A protein surface rich in lysine, glutamate and glutamine poses a chemical problem: its polar groups are already well served by water, and a binder must repay the cost of displacing that water through hydrogen bonds, charge pairs or buried nonpolar surface. The site considered here, formed mainly by helices and strands of an iron-containing alcohol dehydrogenase from Moraxella atlantae, mixes such residues with hydrophobic ones. The binder is a nanobody, with three binding loops called CDR1, CDR2 and CDR3. All structures are predicted, and every verdict on binding is computed from them rather than measured.

The target sequence is: MSVIKSITSPMKFLIQANLLSQLGEYLKPYGKAGLLVCDPFILQKVQQDTEATFKEHNIQAVFSKFSGETTDDEINRLRAIMDDNNAEFVVGLGGGKTLDTAKAVAYYQKVPVIIIRCRKTTDFRRWI

The starting nanobody is: QVQLVESGGGLVQAGGSLRLSCAASERTDRLQQMGWFRQAPGKEREFVAAITLFTGRTDYADSVKGRFTISRDNNKNTISLQMNSLKPEDTAVYYCAASHAILVHYDEEYFKHWGQGTQVTVSS

This is the structural model for those sequences.
């Protein structure tokens, strides 16, 4: 038996750089492995800033660059990554299309989804 | 469906250099990370180096840092491993590996695509 969870409301994030360094502690209750679906523009920063916290909390985070469109092919590609890595939750990091894709993947995989919305600012993507 | 083909292995004297290459087949834009593992006789396969294809970020096993350099050639769907200052303990079969995800822990079980391996022998 599996329980489908979606966690979006208390997690209205304006993501600041310091919050990424704490993701391992926050995500720990959701499992030991998870899929992070990242907007391409923020992927390098997310990978860099979260590595230490995921290692500290022994979380096998697997990251995937979002392709840019919420298609059946993209959703199925991400579901295969989850299956291959025994992921127990999904995190969407980015704009609306990225978050919609993360929600869809989590729905089909019957796992929790964590939504981290990113707001664009001037020269850099700011986590406001 | 992804095929990985290594080349560049061989026999070299200690202190020498070799450059390994790994060519990936079609649909490499769905691969997110590639790397090298090695297996010495009687030992388990161990991580050597990885590169995140989109960003170019690299990571290395402690035993090879400063001596080995992983790189990518986006025009040829190829990654390379430049191995300098080779030691007899670098003797192993070197395997190219690829993942559809970007990993934090480089355990071999998370790499779903593997080459057949290329022998590197470092003589004293």
């Amino acid at each position: 038996m599996s329980v489908i969870k979606s966690i979006t409301s208390p997690m209205k994030f304006l993501i600041q750089a310091n919050l990424l360094s704490q993701l391992g502690e926050y995500l720990k209750p959701y499992g030991k492995a998870g899929l992070l679906v990242c907007d391409p523009f923020i992927l390098q920063k997310v990978q860099q800033d979260t590595e230490a916290t995921f290692k500290e909390h022994n979380i096998q985070a697997v990251f995937s660059k979002f392709s840019g469109e919420t298609t059946d092919d993209e959703i199925n590609r991400l579901r295969a990554i989850m299956d291959d890595n025994n992921a127990e939750f999904v995190v969407g990091l980015g704009g609306g299309k990225t978050l919609d894709t993360a929600k869809a993947v989590a729905y089909y995989q019957k796992v929790p989804v964590i939504i981290i919305r990113c707001r664009k600012t001037t020269d850099f993507r700011r986590w406001i | 469906q992804v095929q990985l083909v290594e080349s560049g292995g061989g026999l070299v004297q200690a202190g020498g250099s070799l450059r390994l290459s790994c060519a990936a087949s079609e649909r490499t834009d769905r691969l997110q990370q590639m790397g090298w593992f090695r297996q010495a006789p009687g030992k388990e396969r161990e991580f050597v180096a990885a590169i995140t294809l989109f960003t170019g970020r690299t990571d290395y096993a402690d035993s090879v840092k400063g001596r080995f350099t992983i790189s990518r050639d986006n025009n040829k769907n190829t990654i390379s491993l430049q191995m300098n200052s080779l030691k007899p303990e670098d003797t192993a079969v070197y395997y190219c590996a690829a993942s559809h995800a970007i990993l934090v822990h480089y355990d071999e079980e998370y790499f779903k695509h593997w080459g057949q391996g290329t022998q590197v022998t470092v003589s004293s």

Residues are numbered sequentially along each chain, without an antibody numbering scheme. In the starting model, CDR3 lies along the target strand running from Q60 to K65, CDR2 meets the helix bearing Q44, Q47 and E51, and CDR1 approaches target S64, K65 and R77. Each mutant is built from and compared with the reference, the best design so far, which at first is the starting nanobody.

The first mutant carries Y110→W in CDR3, where the tyrosine rests against target Q60 and N85. The mutation is predicted to weaken binding, and it is dropped. Tryptophan meets the same residues, and binder A101 and L103 even add contacts with the strand, so the contacts do not explain the loss.

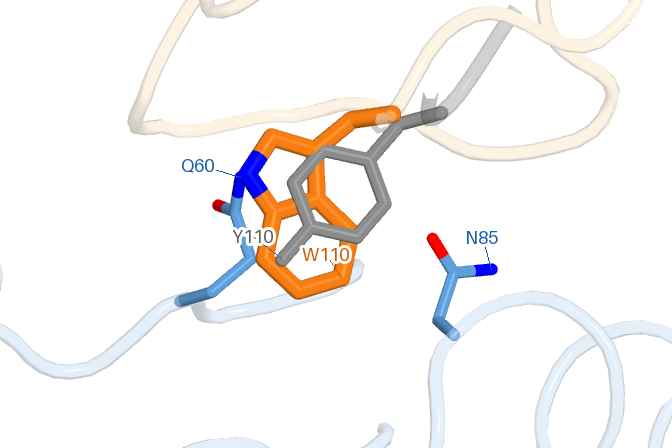
Y110→W beside target Q60 and N85, with the old side chain gray, the new one orange and target residues blue. Each close-up shows one of several predicted models, with close polar atoms joined by dashes; the description keeps to bonds found in a majority of the models.

The next mutant combines V104→P with Y110→F. The valine nestles among target F54, K55, A61 and F63 and makes a backbone hydrogen bond to Q60, a residue the tyrosine also touches. The pair is expected to hurt severely, and the reference stands. No reliable binding geometry emerges. Proline lacks an amide hydrogen and restricts the backbone, which could disrupt pairing with the strand, although the loss of the tyrosine hydroxyl may also count.

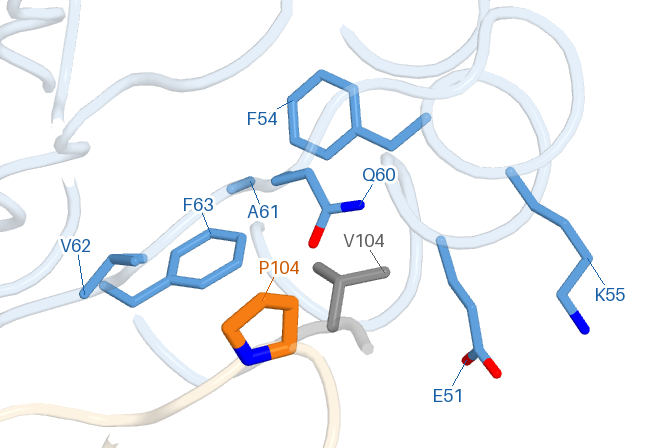
V104→P with target E51, F54, K55 and Q60 through F63.

I102→K alters a CDR3 residue that contacts target L43, Q47 and F63 and shares a main-chain hydrogen bond with F63. It is predicted to be strongly deleterious and is discarded. The nanobody can no longer be placed with confidence, probably because a charged amine is costly to bury against leucine and phenylalanine.

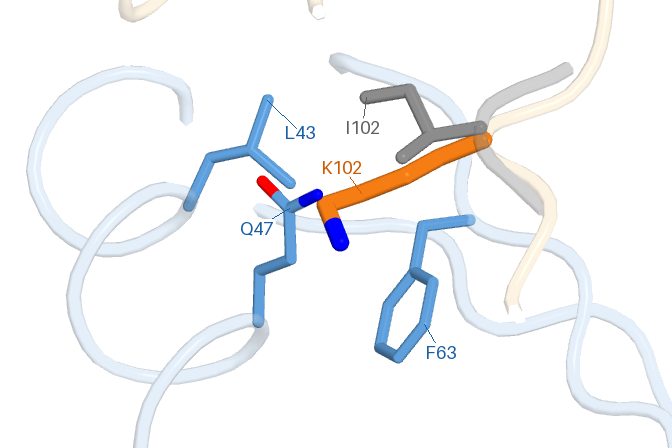
I102→K, laid onto the reference pose, with target L43, Q47 and F63.

R57→K and I102→L are made together. In CDR2, R57 lies against target Q47 and forms a salt bridge with E51, while I102 covers the target's L43 and F63 patch. Predicted binding weakens greatly, so neither is kept. The model gives no trustworthy pose. Both mutations preserve chemical class, which suggests that shape matters at one or both positions.

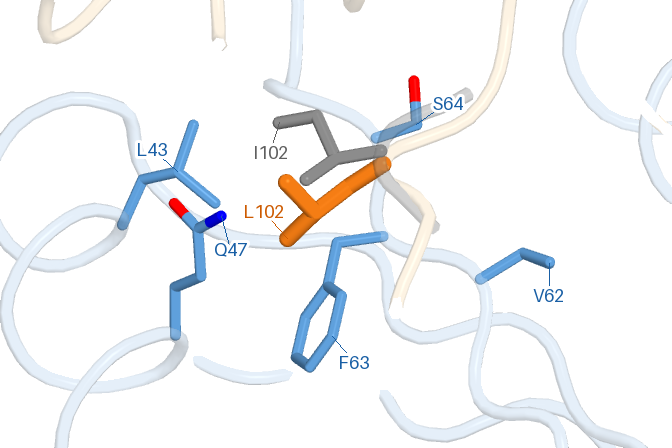
I102→L, superposed on the reference pose, with target L43, Q47, V62, F63 and S64.

Another mutant joins I102→M, at that same patch, to H105→K, where the histidine touches target K55 and Q60. This combination is expected to hurt badly and is rejected. The pose shifts: M102 meets target E51 and F63, and its backbone pairs with A61 instead of F63. K105 only grazes target Q60, and CDR1 loses contacts with K65 and R77. The loop seems to slide along the strand, though either mutation could be responsible.

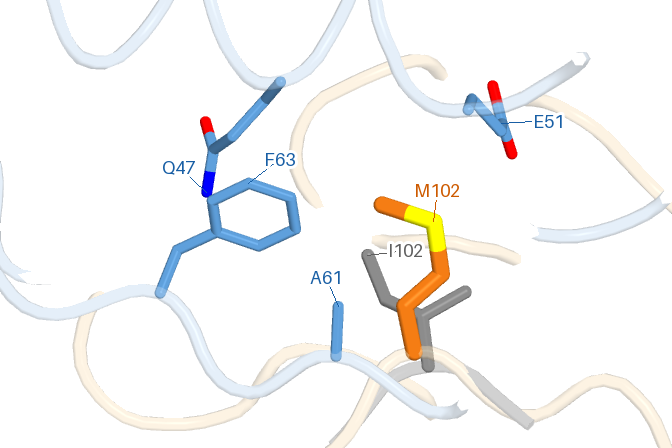
I102→M with target Q47, E51, A61 and F63, the old binder laid onto the new pose.

Q32→F in CDR1 is paired with A101→L in CDR3. The glutamine touches target S64 and hydrogen-bonds to the backbone of K65, whereas the alanine just brushes V62, F63 and I81. The mutant is predicted to be highly deleterious, leaving the reference unchanged. Its placement is too uncertain to read contacts from, but the larger side chains may crowd the strand.

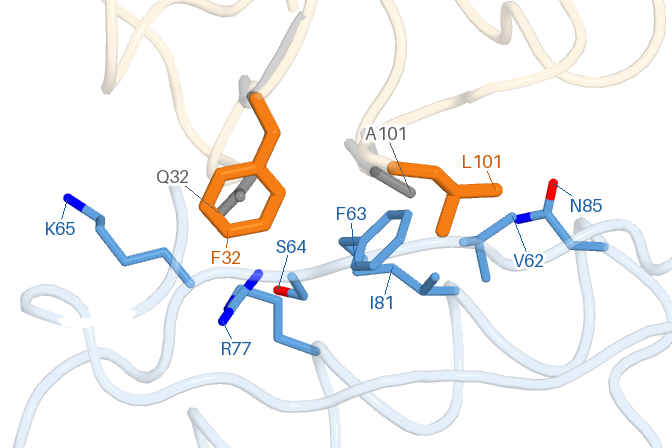
A101→L and Q32→F, laid onto the reference pose, with target V62 through K65, R77, I81 and N85.

T52→N and L103→M replace a CDR2 threonine that hydrogen-bonds to target Q47 and a CDR3 leucine that leans on target V62. Together they are predicted to weaken binding sharply, and both are dropped. No dependable pose results. Asparagine places its polar atoms differently from threonine, and methionine is more flexible than leucine, so either might spoil the fit.

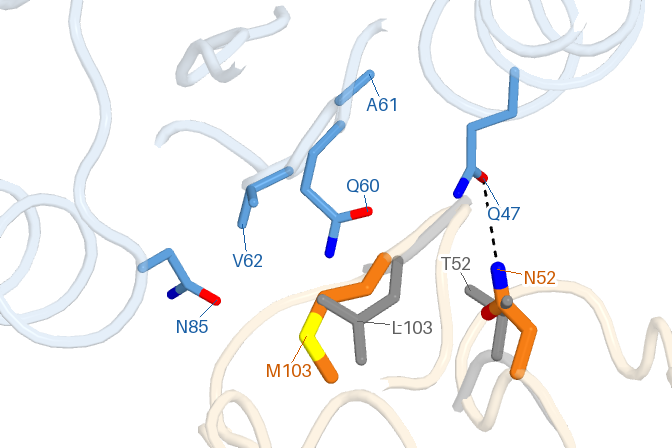
L103→M and T52→N with target Q47, Q60, A61, V62 and N85.

D59→H removes a CDR2 carboxylate that sits near the like charge of target E51. The mutation is predicted to be roughly neutral and is not adopted. Histidine hydrogen-bonds to E51, and some contacts form elsewhere, but others vanish, including the backbone bond from binder V104 to target Q60. The gains and losses plausibly cancel.

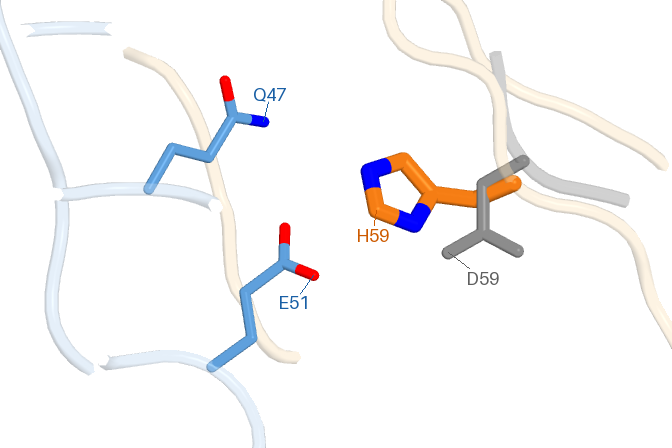
D59→H beside target Q47 and E51.

I102→V shortens the side chain facing target L43, Q47 and F63, and the accompanying Y110→H changes the ring beside Q60 and N85. The pair is expected to hurt greatly and is set aside. The model cannot settle on a binding mode. Valine may underfill the hydrophobic patch, but its effect cannot be separated from that of the histidine.

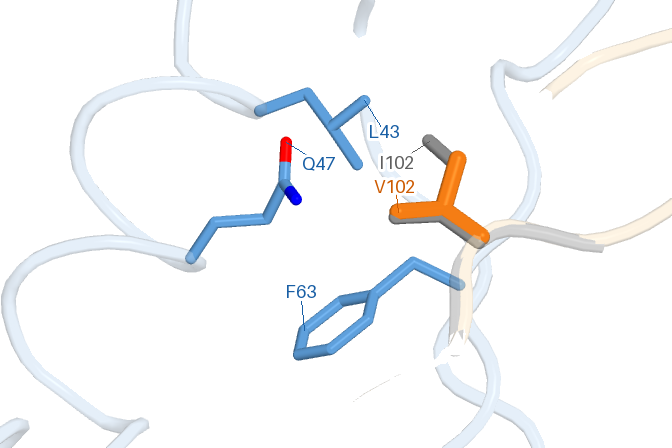
I102→V with target L43, Q47 and F63.

T55→L changes a CDR2 residue that lies against target Q44. On its own it is predicted to be strongly deleterious, so threonine stays. With no credible pose to inspect, one can only infer that a larger side chain lacking a hydroxyl is poorly accommodated against this glutamine-rich helix.

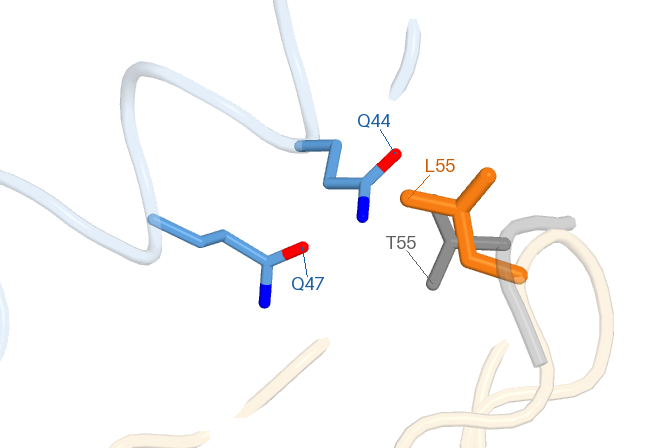
T55→L beside target Q44 and Q47.

H105→L and Y110→N are combined in CDR3, where the histidine contacts target K55 and Q60 and the tyrosine contacts Q60 and N85. The mutant is predicted to strengthen binding and becomes the reference. L105 keeps the backbone hydrogen bond to Q60 and spreads across target K55, N58, I59 and Q60, while N110 hydrogen-bonds to Q60 and N85. Elsewhere, binder D59 gains a salt bridge with target K55, and binder Q32 loses its bond to the K65 backbone. Leucine probably suits its site because even polar residues offer nonpolar carbon to cover, and asparagine can pair its amide with the target's amides. Neither mutation can be credited alone.

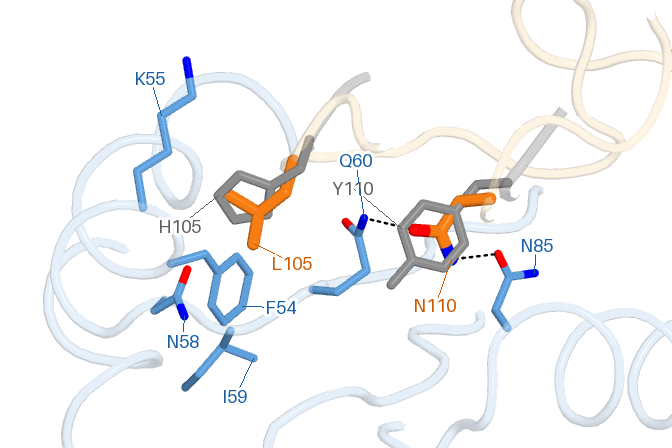
H105→L and Y110→N with target F54, K55, N58, I59, Q60 and N85.

On this background come Q32→D and D59→K. Q32 now makes only glancing contact with target K65, and D59 lies near target E51 while pairing with K55. The changes are expected to hurt severely and are not retained. K59 does form a salt bridge with E51, but the bridge to K55 disappears, as does the backbone bond from binder V104 to target Q60. D32 hardly reaches the strand, and binder R30 comes near the like charge of target K65. Reversing a charge between oppositely charged neighbors may merely swap partners, although the aspartate could equally account for the loss.

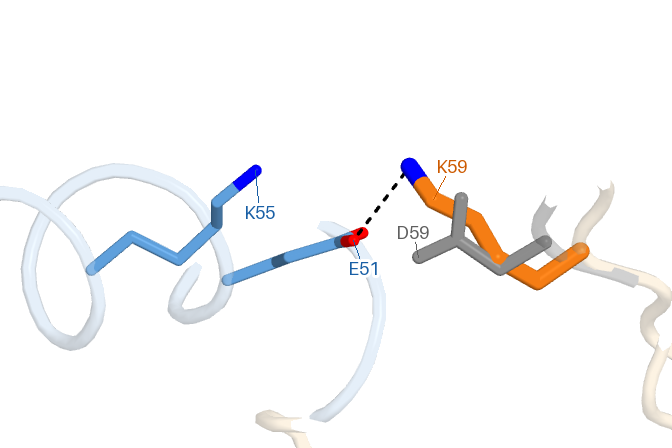
D59→K with target E51 and K55.

N110→D puts a carboxylate in place of the amide that hydrogen-bonds to target Q60 and N85. The predicted effect is about neutral, and the reference keeps asparagine. The nanobody adopts a different pose, in which D110 touches target I115 and forms a salt bridge with R117. The result therefore says little about how aspartate would fare beside the original partners.

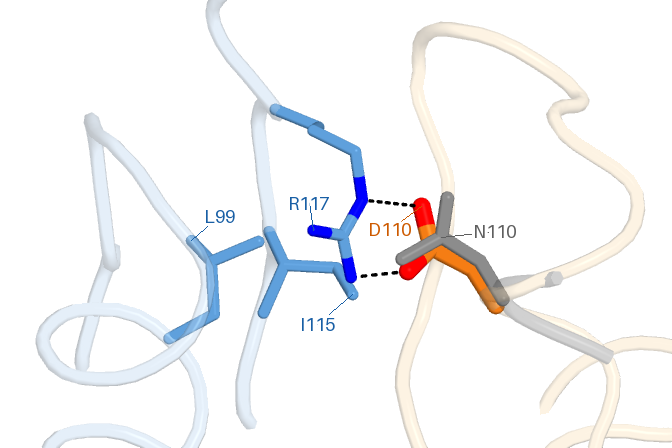
N110→D with target L99, I115 and R117, the old binder laid onto the new pose.

D107→P alters a CDR3 residue that only skims target Q60. It is predicted to be beneficial, and this mutant becomes the reference. Proline is just as peripheral, and hydrogen bonds from binder V104 to target A61 and from binder N110 to target Q60 are lost, so contacts do not account for the gain. One possibility is that proline stiffens the loop in a shape suited to the site.

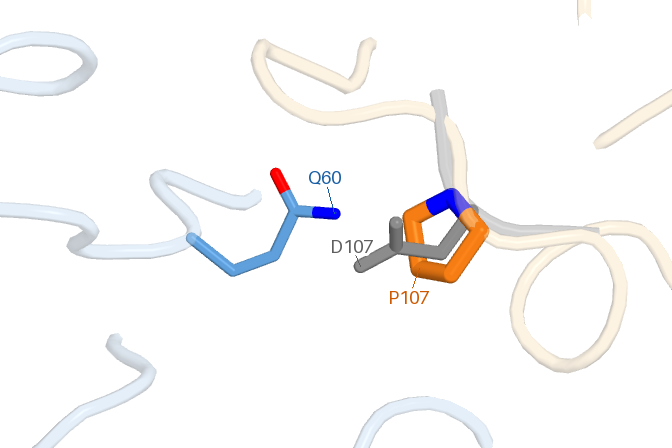
D107→P near target Q60.

Y106→K changes the neighboring residue, whose contact with target E51 and Q60 is marginal. Binding is predicted to weaken greatly, and tyrosine is retained. Lysine scarcely reaches Q60 and forms no bridge with E51. Binder D59 loses its salt bridge to target K55, although binder Q32 and V104 gain hydrogen bonds. The aromatic ring may support the loop's own structure, a role that contacts with the target would not reveal.

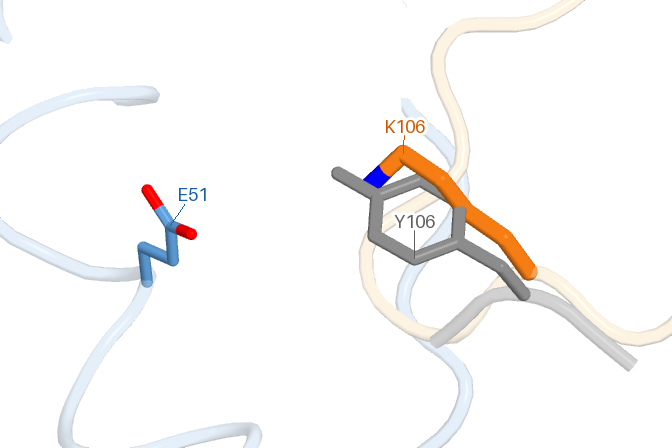
Y106→K near target E51.

L105→Y replaces the leucine lying across target K55, N58, I59 and Q60. The mutation is expected to hurt and is not carried forward. Tyrosine still touches K55 and Q60 and adds a hydrogen bond to the K55 backbone, but it misses N58 and I59, and the salt bridge made by binder D59 is lost. Histidine also missed those loop residues, which suggests that leucine fits this corner better than a flat ring does.

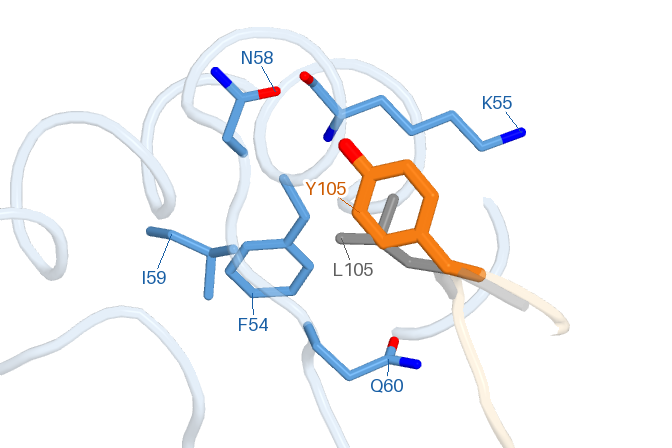
L105→Y with target F54, K55, N58, I59 and Q60.

Q32→E is combined with R57→L. In the reference, Q32 is only loosely in touch with target F63, S64, K65 and R77, while R57 lies along Q47 and Q48 and forms a salt bridge with E51. The mutant is predicted to strengthen binding, and both mutations are kept. E32 hydrogen-bonds to the backbone of target K65. L57 gives up the salt bridge but covers target Q44, Q47 and Q48, and binder T55 gains contact with target L43. An exposed salt bridge is often worth little, so covering the glutamines' methylene groups may be the better bargain. Glutamate may also reach a backbone that the shorter aspartate could not, but neither mutation is tested alone.

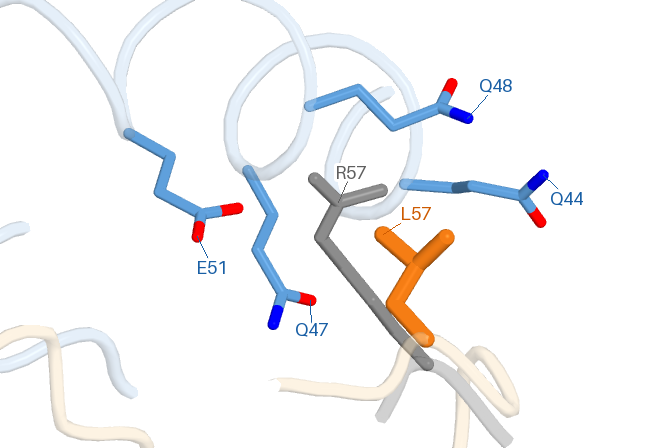
R57→L with target Q44, Q47, Q48 and E51.

This mutant is the best design overall. It carries Q32→E, R57→L, H105→L, D107→P and Y110→N, its interface is modelled with confidence, and it is predicted to bind far better than the starting nanobody.

Its sequence is: QVQLVESGGGLVQAGGSLRLSCAASERTDRLEQMGWFRQAPGKEREFVAAITLFTGLTDYADSVKGRFTISRDNNKNTISLQMNSLKPEDTAVYYCAASHAILVLYPEENFKHWGQGTQVTVSS

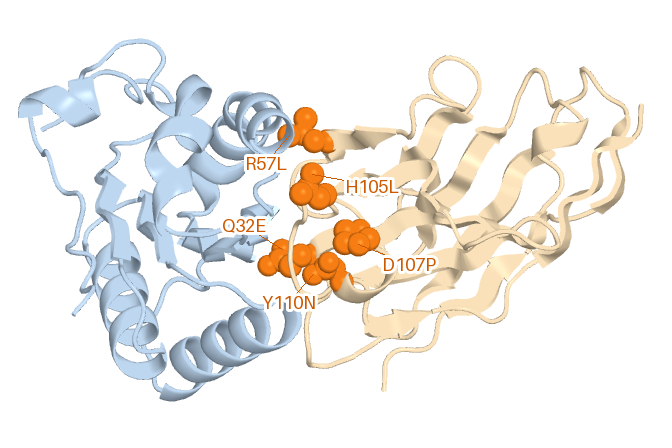
The final complex, with the target pale blue, the binder pale orange and side chains that differ from the start as orange spheres.

Against this target, the predictions favor a hydrophobic CDR3 segment held to the strand by backbone hydrogen bonds. Binder I102 covers target L43 and F63, L103 lies on Q60 and V62, V104 sits among target F54, K55, A61 and F63, and L105 extends to N58 and I59. Isoleucine is the safest choice at 102, since every mutant that replaces it fares far worse, though only lysine is tested alone. Further along the loop, the predictions favor tyrosine over lysine at 106, proline at 107 and, in company with L105, a small amide at 110 facing target N85.

Against the helix, the favored CDR2 has threonines at 52 and 55 that hydrogen-bond to target Q47, its own F54 against target P40, L43 and K65, and an aspartate at 59 paired with target K55. Leucine at 57 is favored together with glutamate at 32 in CDR1. The predictions argue against a positive charge at 102, leucine at 55, tyrosine at 105 and tryptophan at 110. Less directly, through paired mutations, they also discourage proline at 104, added bulk at 32 and 101, and lysine at 59. Throughout, they favor a close fit to the strand and helix, and a new salt bridge or hydrogen bond is no assurance of stronger predicted binding.